The target was a HAD family hydrolase from Amycolatopsis.

Target sequence: MGGVRELLREKDHVFLDFDGPVCDVFARLPAREVADRLKRLVEPEVIASADPFDVLRFAASCGPNAANVVERQLSRFEGEAVAQVSPSPGVADVLRDWRAQGFTVTIVSNNSVDAVRAFLGLHDLAELVRGISARTTSDPARLKPEPALLDAAVKALGTSPGQCVMVGDSAADILAARAAGVASIALAKTPAKRRALAALAPDALVTDLADLRFAG

Starting minibinder sequence: MVRDYSGWSFSELYAAFKEAVAQAARERGIDPPEGFAAMEEDELLDVPEVKAILEAMREEAKRRQ

Backbone model:
């Protein structure tokens, strides 16, 4: 925990994961139910995972047509899901604080770009966000933990990985940041999450997004 | 003229949202996203059709509360 403010002070750009830090995307439409429904579009007896992105990865291994069908349906579920949830408590205040301190914020997400954009529009958050680097195709090789989404954000900002920091609550965030040469801050809201994410050796770990406010 | 979205499901509204944003981008000469969408001016979210769809989503969310 010590030194997270020092780490943040060294950066110009924050990359912020969407699902978790900004909202609980699947709070009203559980991810397991989404995964189960997506499995019906492929050979259903093969996948045990409750993670919709694992179903997409499996579909891609079956061929591009299967990937496109699953991705299209996943995007529909994401759009329905984000329309039914509210911003995580305190996230708007954190975004305003970061803007006031001169940081840019880019949302970096495996969710559909359209779902992220809709959510930001629904809650008047778009003006606090510099850009979105998120899913636009059915190709899972572009998704976290692969670095592609972070690389795209670095390029779009005209900056270097060393001026950026990734804030996220999953292993995929930490691993993608490492692969992109971007510093990582793990957001671990529970003891179990803290233990799991600490094992990945993030550059810092906090338990609440509000811990990252630049108080002065 | 902005379409009437009352009574539309979230699935229908989201599909309409995607098309309205894409149409607004084409009309403004903004390239489709290739993994990055700039949000600096919120231009696409201020388009009347997009705003109408977002408002319909808000109303549907209230109805389901």

All structures and changes in binding described here were computed, not measured.

## Mutant 1

G35S and A38Q altered the binder's loop, where the G35 backbone hydrogen-bonded to target S133 and A134, and A38 grazed target R130 and G131. The resulting binder was predicted to be far looser than the starting design, which was retained. It could not be placed reliably on the target, so no contacts explained the loss.

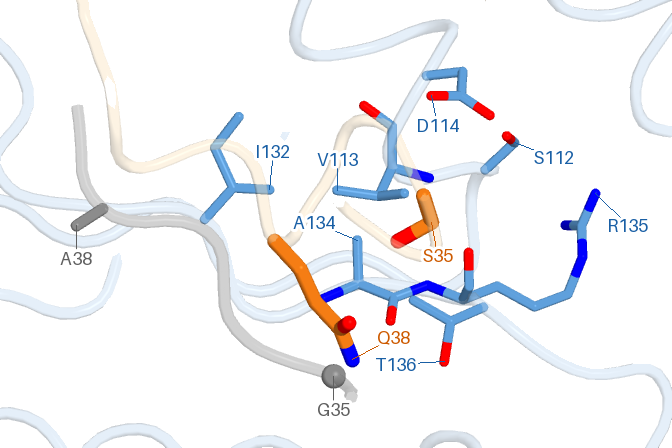
G35S and A38Q overlaid on the earlier pose near target D114, I132 and A134, with old side chains gray, new ones orange and target residues blue. Each close-up shows one of several predicted models, with close polar atoms joined by dashes; some don't hold up in repeat predictions, and the text doesn't count them.

## Mutant 2

A37L was paired with A38D. Binder A37 shared a backbone hydrogen bond with target I132, whereas A38 was peripheral. Carrying both replacements, the binder was probably much weaker than the starting design. Its position became uncertain; added bulk or charge may have disturbed the loop's pairing with the target strand.

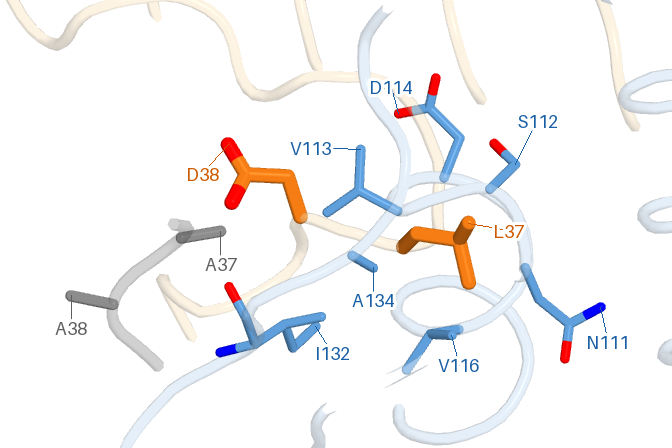
A37L and A38D on the earlier pose, near target V113, D114 and I132.

## Mutant 3

F10D and A38I replaced binder F10, which rested against target E80, A83 and Q84 from the first helix, and the lightly engaged A38. The pair severely compromised predicted affinity and was dropped. No dependable complex emerged. Aspartate plausibly sacrificed nonpolar contact while repelling target E80, although its effect was not isolated.

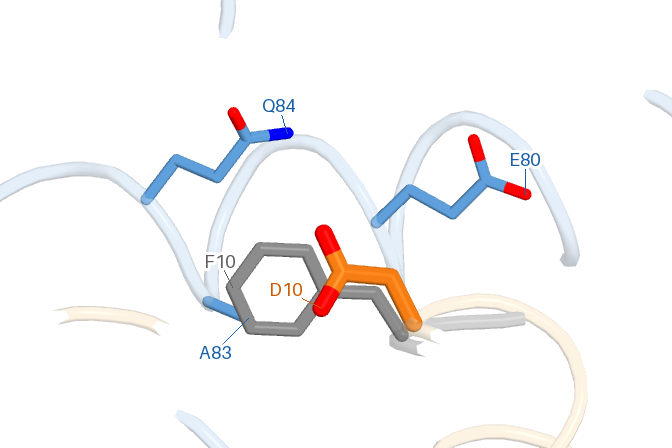
F10D on the earlier pose, beside target E80, A83 and Q84.

## Mutant 4

V21D and R58G affected both binder helices. V21 lay against target R117, while R58 touched target L122 and hydrogen-bonded to the backbone of G121 and L122. Engagement with the target likely faded relative to the starting design, which was kept.

Binder D21 formed a salt bridge with target R117 but sat near the like-charged D114. Binder G58 only brushed target L122, which binder L54 and M57 also released, although L54 gained target A118. Repulsion and a loosened second helix may have outweighed the new bridge.

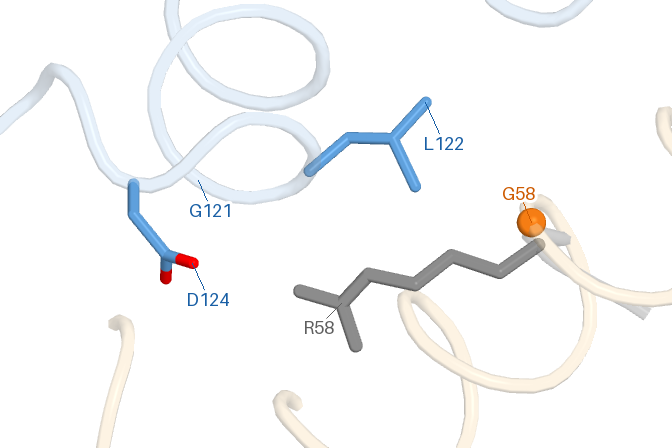
R58G with target G121, L122 and D124.

## Mutant 5

L45P and L54Q removed binder leucines that contacted target R117 and G121 from the loop, and G121 and L122 from the second helix, respectively. As modelled, they rendered the binder far less potent at binding than the starting design and were discarded. No clear binding mode remained, perhaps because nonpolar cover was lost around target G121, whose lack of a side chain leaves room for close packing.

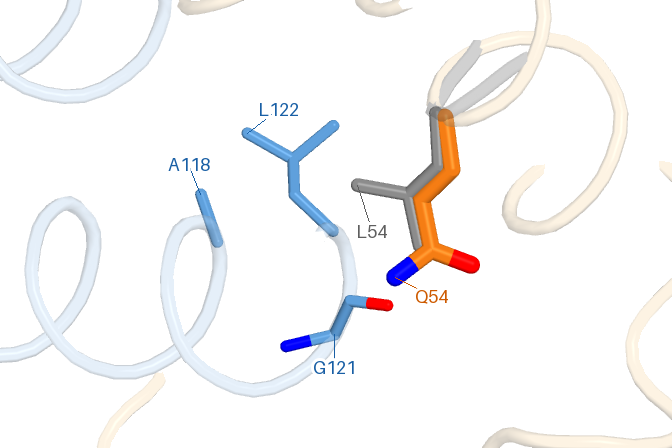
L54Q on the earlier pose, near target A118, G121 and L122.

## Mutant 6

E34Q changed a binder loop residue that skimmed target T136 and R142, and M57R changed a second-helix residue resting on target L122. With these swapped in, the binder ended up much weaker in prediction than the starting design, which stood. Its placement was unresolved. A charged arginine may have been a poor partner for the target leucine, but E34Q could also have contributed.

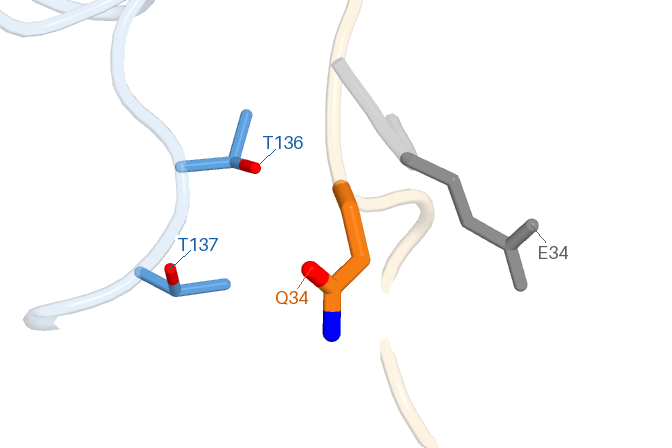
E34Q on the earlier pose, beside target T136 and T137.

## Mutant 7

Y14F was combined with G35D. In the binder's first helix, Y14 contacted target S75, R76, G79, D114 and A115, hydrogen-bonding to S75 and the A115 backbone; binder G35 made backbone bonds to target S133 and A134. The result was a tighter predicted binder than the starting design and became the best design so far.

Binder F14 kept most of the ring's contacts without the hydrogen bonds, suggesting that the hydroxyl was dispensable. Binder D35 retained the bond to target S133, touched A152 and formed a salt bridge with R142. Nearby, binder E34 gained a backbone bond to target T136, while binder F36 left target S133. Either replacement could have produced the gain.

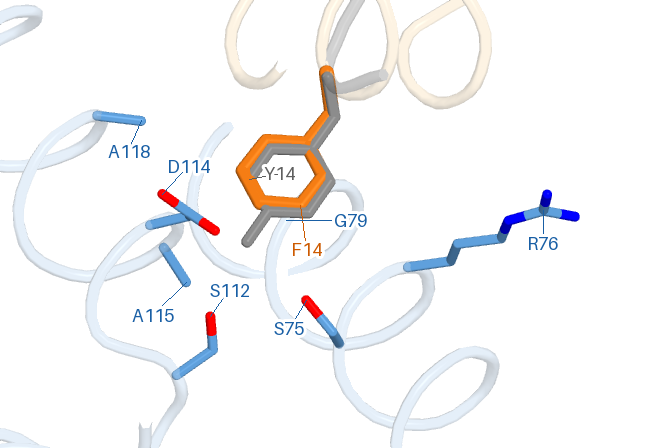
Y14F among target S75, R76, G79, D114 and A115.

## Mutant 8

F17S and K18R lay in the binder's first helix, where F17 covered target R117 and A118 and K18 met target D114. With both, the binder was probably far weaker than the best design so far, and neither was kept. No reliable pose was found. Losing the large aromatic surface seemed a likelier cause than exchanging one positive residue for another.

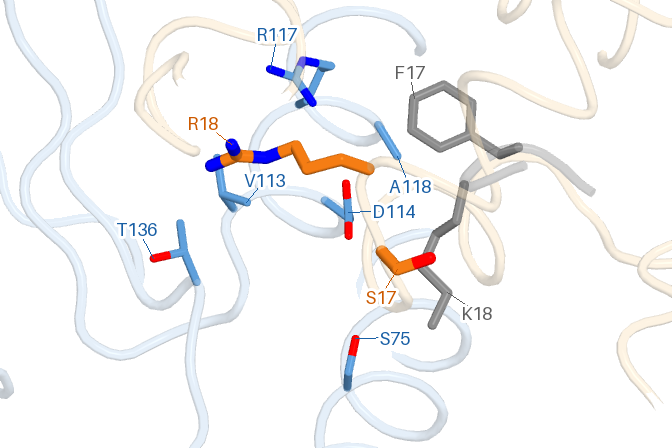
F17S and K18R on the earlier pose, near target D114, R117 and A118.

## Mutant 9

F36Y accompanied R58V. Binder F36 nestled among target G131, I132, A153 and A156, and binder R58 bonded to the target backbone at G121 and L122. The replacements sharply reduced computed affinity and were set aside. The complex was poorly defined. Tyrosine may have pushed a hydroxyl into a nonpolar site, while valine could not supply arginine's side-chain hydrogen bonds.

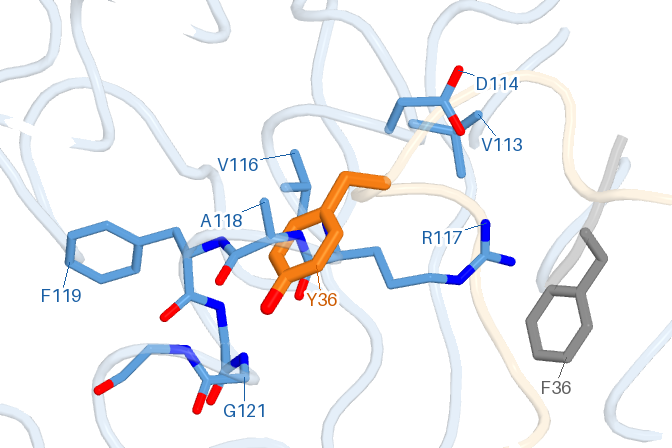
F36Y on the earlier pose, with target V116, R117 and L120.

## Mutant 10

E34D and E40L replaced binder loop glutamates. The E34 backbone bonded to target T136, while E40 had no persistent partner. Predicted engagement fell far below that of the best design so far, which was retained. The binder found no settled position, and the modest original contacts did not explain why.

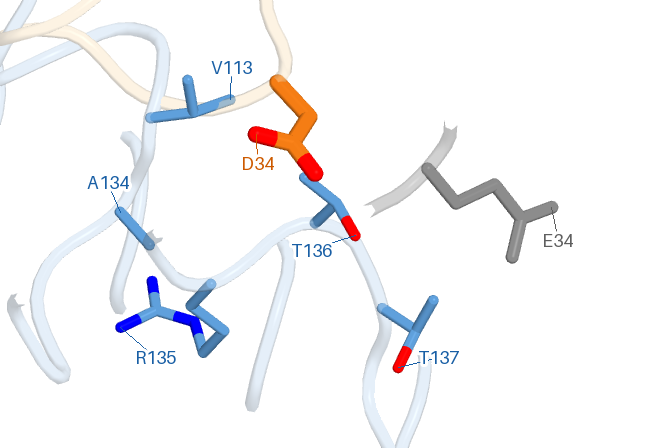
E34D on the earlier pose, near target A134, R135 and T136.

## Mutant 11

D35Q and A37L changed binder D35, which engaged target S133, R142 and A152, and binder A37, the backbone partner of target I132. They were predicted to leave the binder much less potent at binding than the best design so far and were not adopted. No trustworthy pose resulted. As in mutant 2, leucine may have fitted poorly at position 37, though here the charge facing target R142 was also removed.

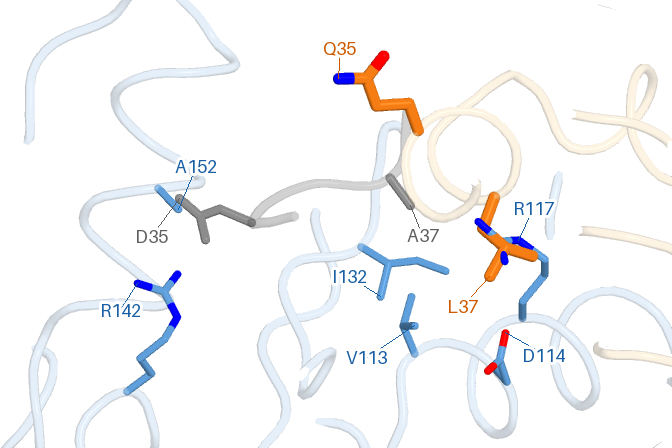
D35Q and A37L on the earlier pose, near target R117, I132 and R142.

## Mutant 12

E34Q and E40Q neutralized binder E34, whose backbone bonded to target T136, and the unpartnered E40. With the amides in place, the binder was expected to be weaker than the best design so far, so the glutamates stayed. Binder Q34 preserved the backbone bond, and Q40 lightly touched target R130. These contacts did not explain the decline, although reduced attraction to nearby target arginines was possible.

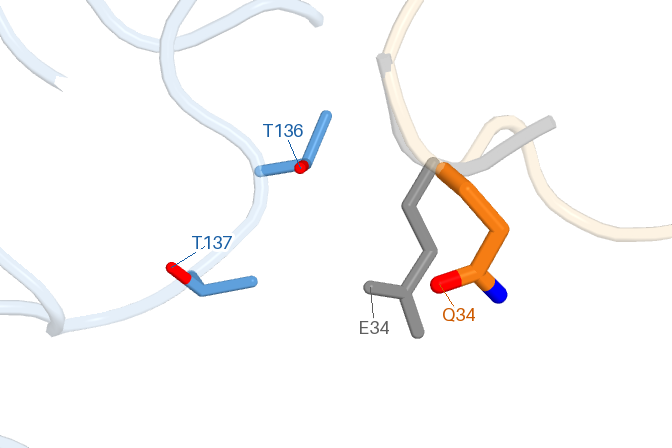
E34Q beside target T136 and T137.

## Mutant 13

F14D and L45S were evaluated together. Binder F14 lay against target R76, G79, D114 and A115, and binder L45 against target R117 and G121. The modelled binder was far looser than the best design so far and was discarded. Its orientation was indeterminate. Both small polar residues presumably gave up packing, and the aspartate may have repelled target D114.

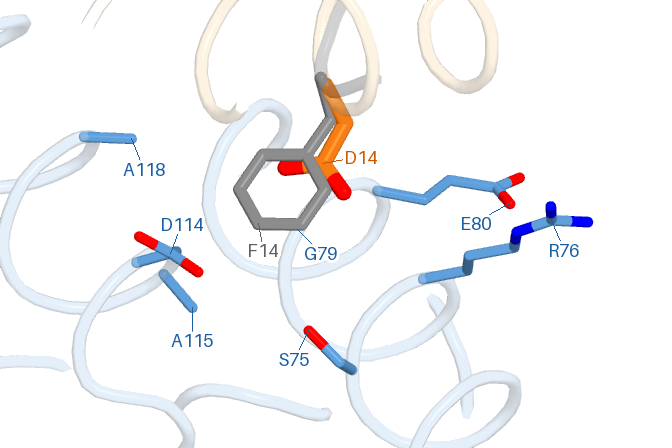
F14D on the earlier pose, among target R76, G79, D114 and A115.

## Mutant 14

F10K and F17L removed binder rings that contacted target E80, A83 and Q84, and target R117 and A118, respectively. The pair greatly compromised predicted affinity and was not carried forward. No convincing complex formed. Any attraction between lysine and target E80 apparently failed to offset the loss of aromatic packing.

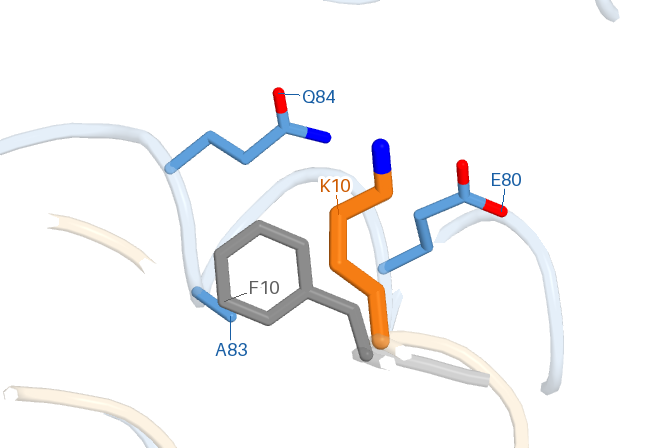
F10K on the earlier pose, beside target E80, A83 and Q84.

## Mutant 15

K18Q was paired with A37V. Binder K18 touched target D114, and binder A37 bonded to target I132 through the backbone. Engagement likely intensified, and this mutant, which also carried Y14F and G35D, became the best design so far.

Binder Q18 hydrogen-bonded to target S75 and D114, while binder V37 kept the backbone bond and reached target R117. Binder A15 and L54 also gained contact with target R76 and A118, respectively. An amide able to donate and accept hydrogen bonds, a compact branched side chain suited to strand pairing, or both may have helped.

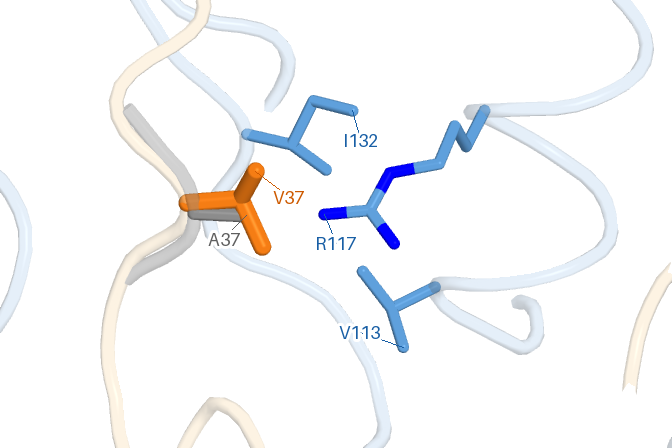
A37V with target V113, R117 and I132.

## Mutant 16

Q18K and D35G restored starting residues where binder Q18 bonded to target S75 and D114 and binder D35 bridged to target R142. Carrying these reversions, the binder was probably about as strong as the best design so far, which kept Q18 and D35.

Those polar interactions disappeared, as did binder A15's contact with target R76, while binder F36 gained packing against target I132 and S133. Since only Y14F and A37V now distinguished this mutant from the start, that pair appeared sufficient for most of the predicted improvement.

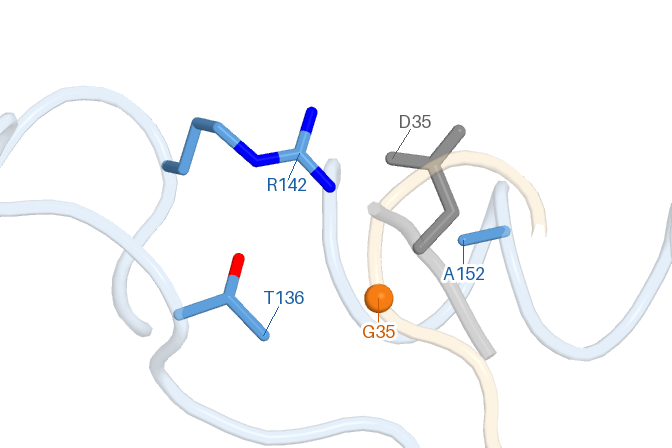
D35G near target T136, R142 and A152.

## Mutant 17

F10L and V37T changed binder F10, which contacted target E80, A83 and Q84, and binder V37, which engaged target R117 and I132. In prediction they left the binder about as potent at binding as the best design so far, and they were not adopted.

Binder L10 still met target A83 and Q84. Binder T37 kept the backbone bond but lost target R117, and binder M39 lost target A126. A nonpolar residue thus seemed adequate at position 10, and a small branched shape may have mattered more at 37 than the arginine contact.

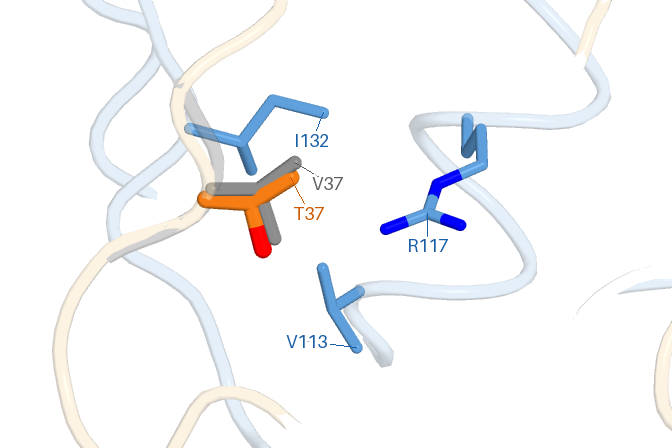
V37T with target V113, R117 and I132.

## Final design

The best design overall was mutant 15, carrying Y14F, K18Q, G35D and A37V. It was predicted to bind far better than the start, with a confidently modelled interface.

Final sequence: MVRDYSGWSFSELFAAFQEAVAQAARERGIDPPEDFVAMEEDELLDVPEVKAILEAMREEAKRRQ

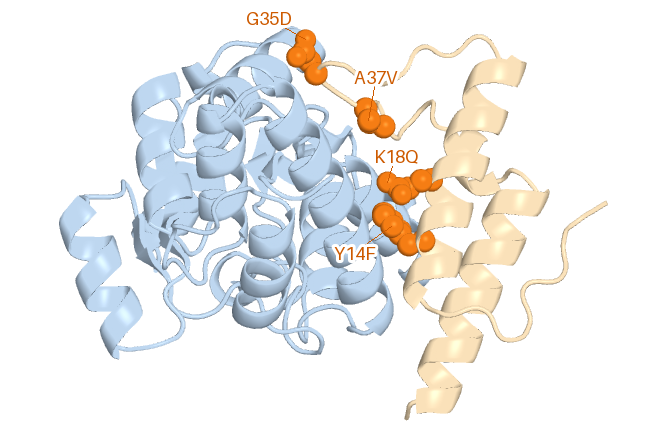
The whole final complex, with the target pale blue, the binder pale orange and side chains that differ from the start as orange spheres.

The predictions favored a nonpolar face on the binder's first helix: phenylalanine or leucine at 10, F14 against target R76, G79 and A115, and F17 and V21 around target R117. Glutamine or lysine served at 18. Binder L45, L54 and M57 covered the region around target G121 and L122, with binder R58 bonding to its backbone.

In the binder's loop, they favored backbone pairing of positions 37 and 39 with target I132 and R130, valine or threonine at 37, and nonpolar packing by F36 and M39. Aspartate or glycine served at 35. Glutamates were preferred at 34 and 40, and in the final model binder E40 and D42 formed salt bridges with target R130 and R117.

The predictions disfavored charged or small polar residues at the nonpolar positions, leucine at 37, replacement of A38 and loss of R58. Each of these was tested alongside another replacement, so its individual cost remained an inference.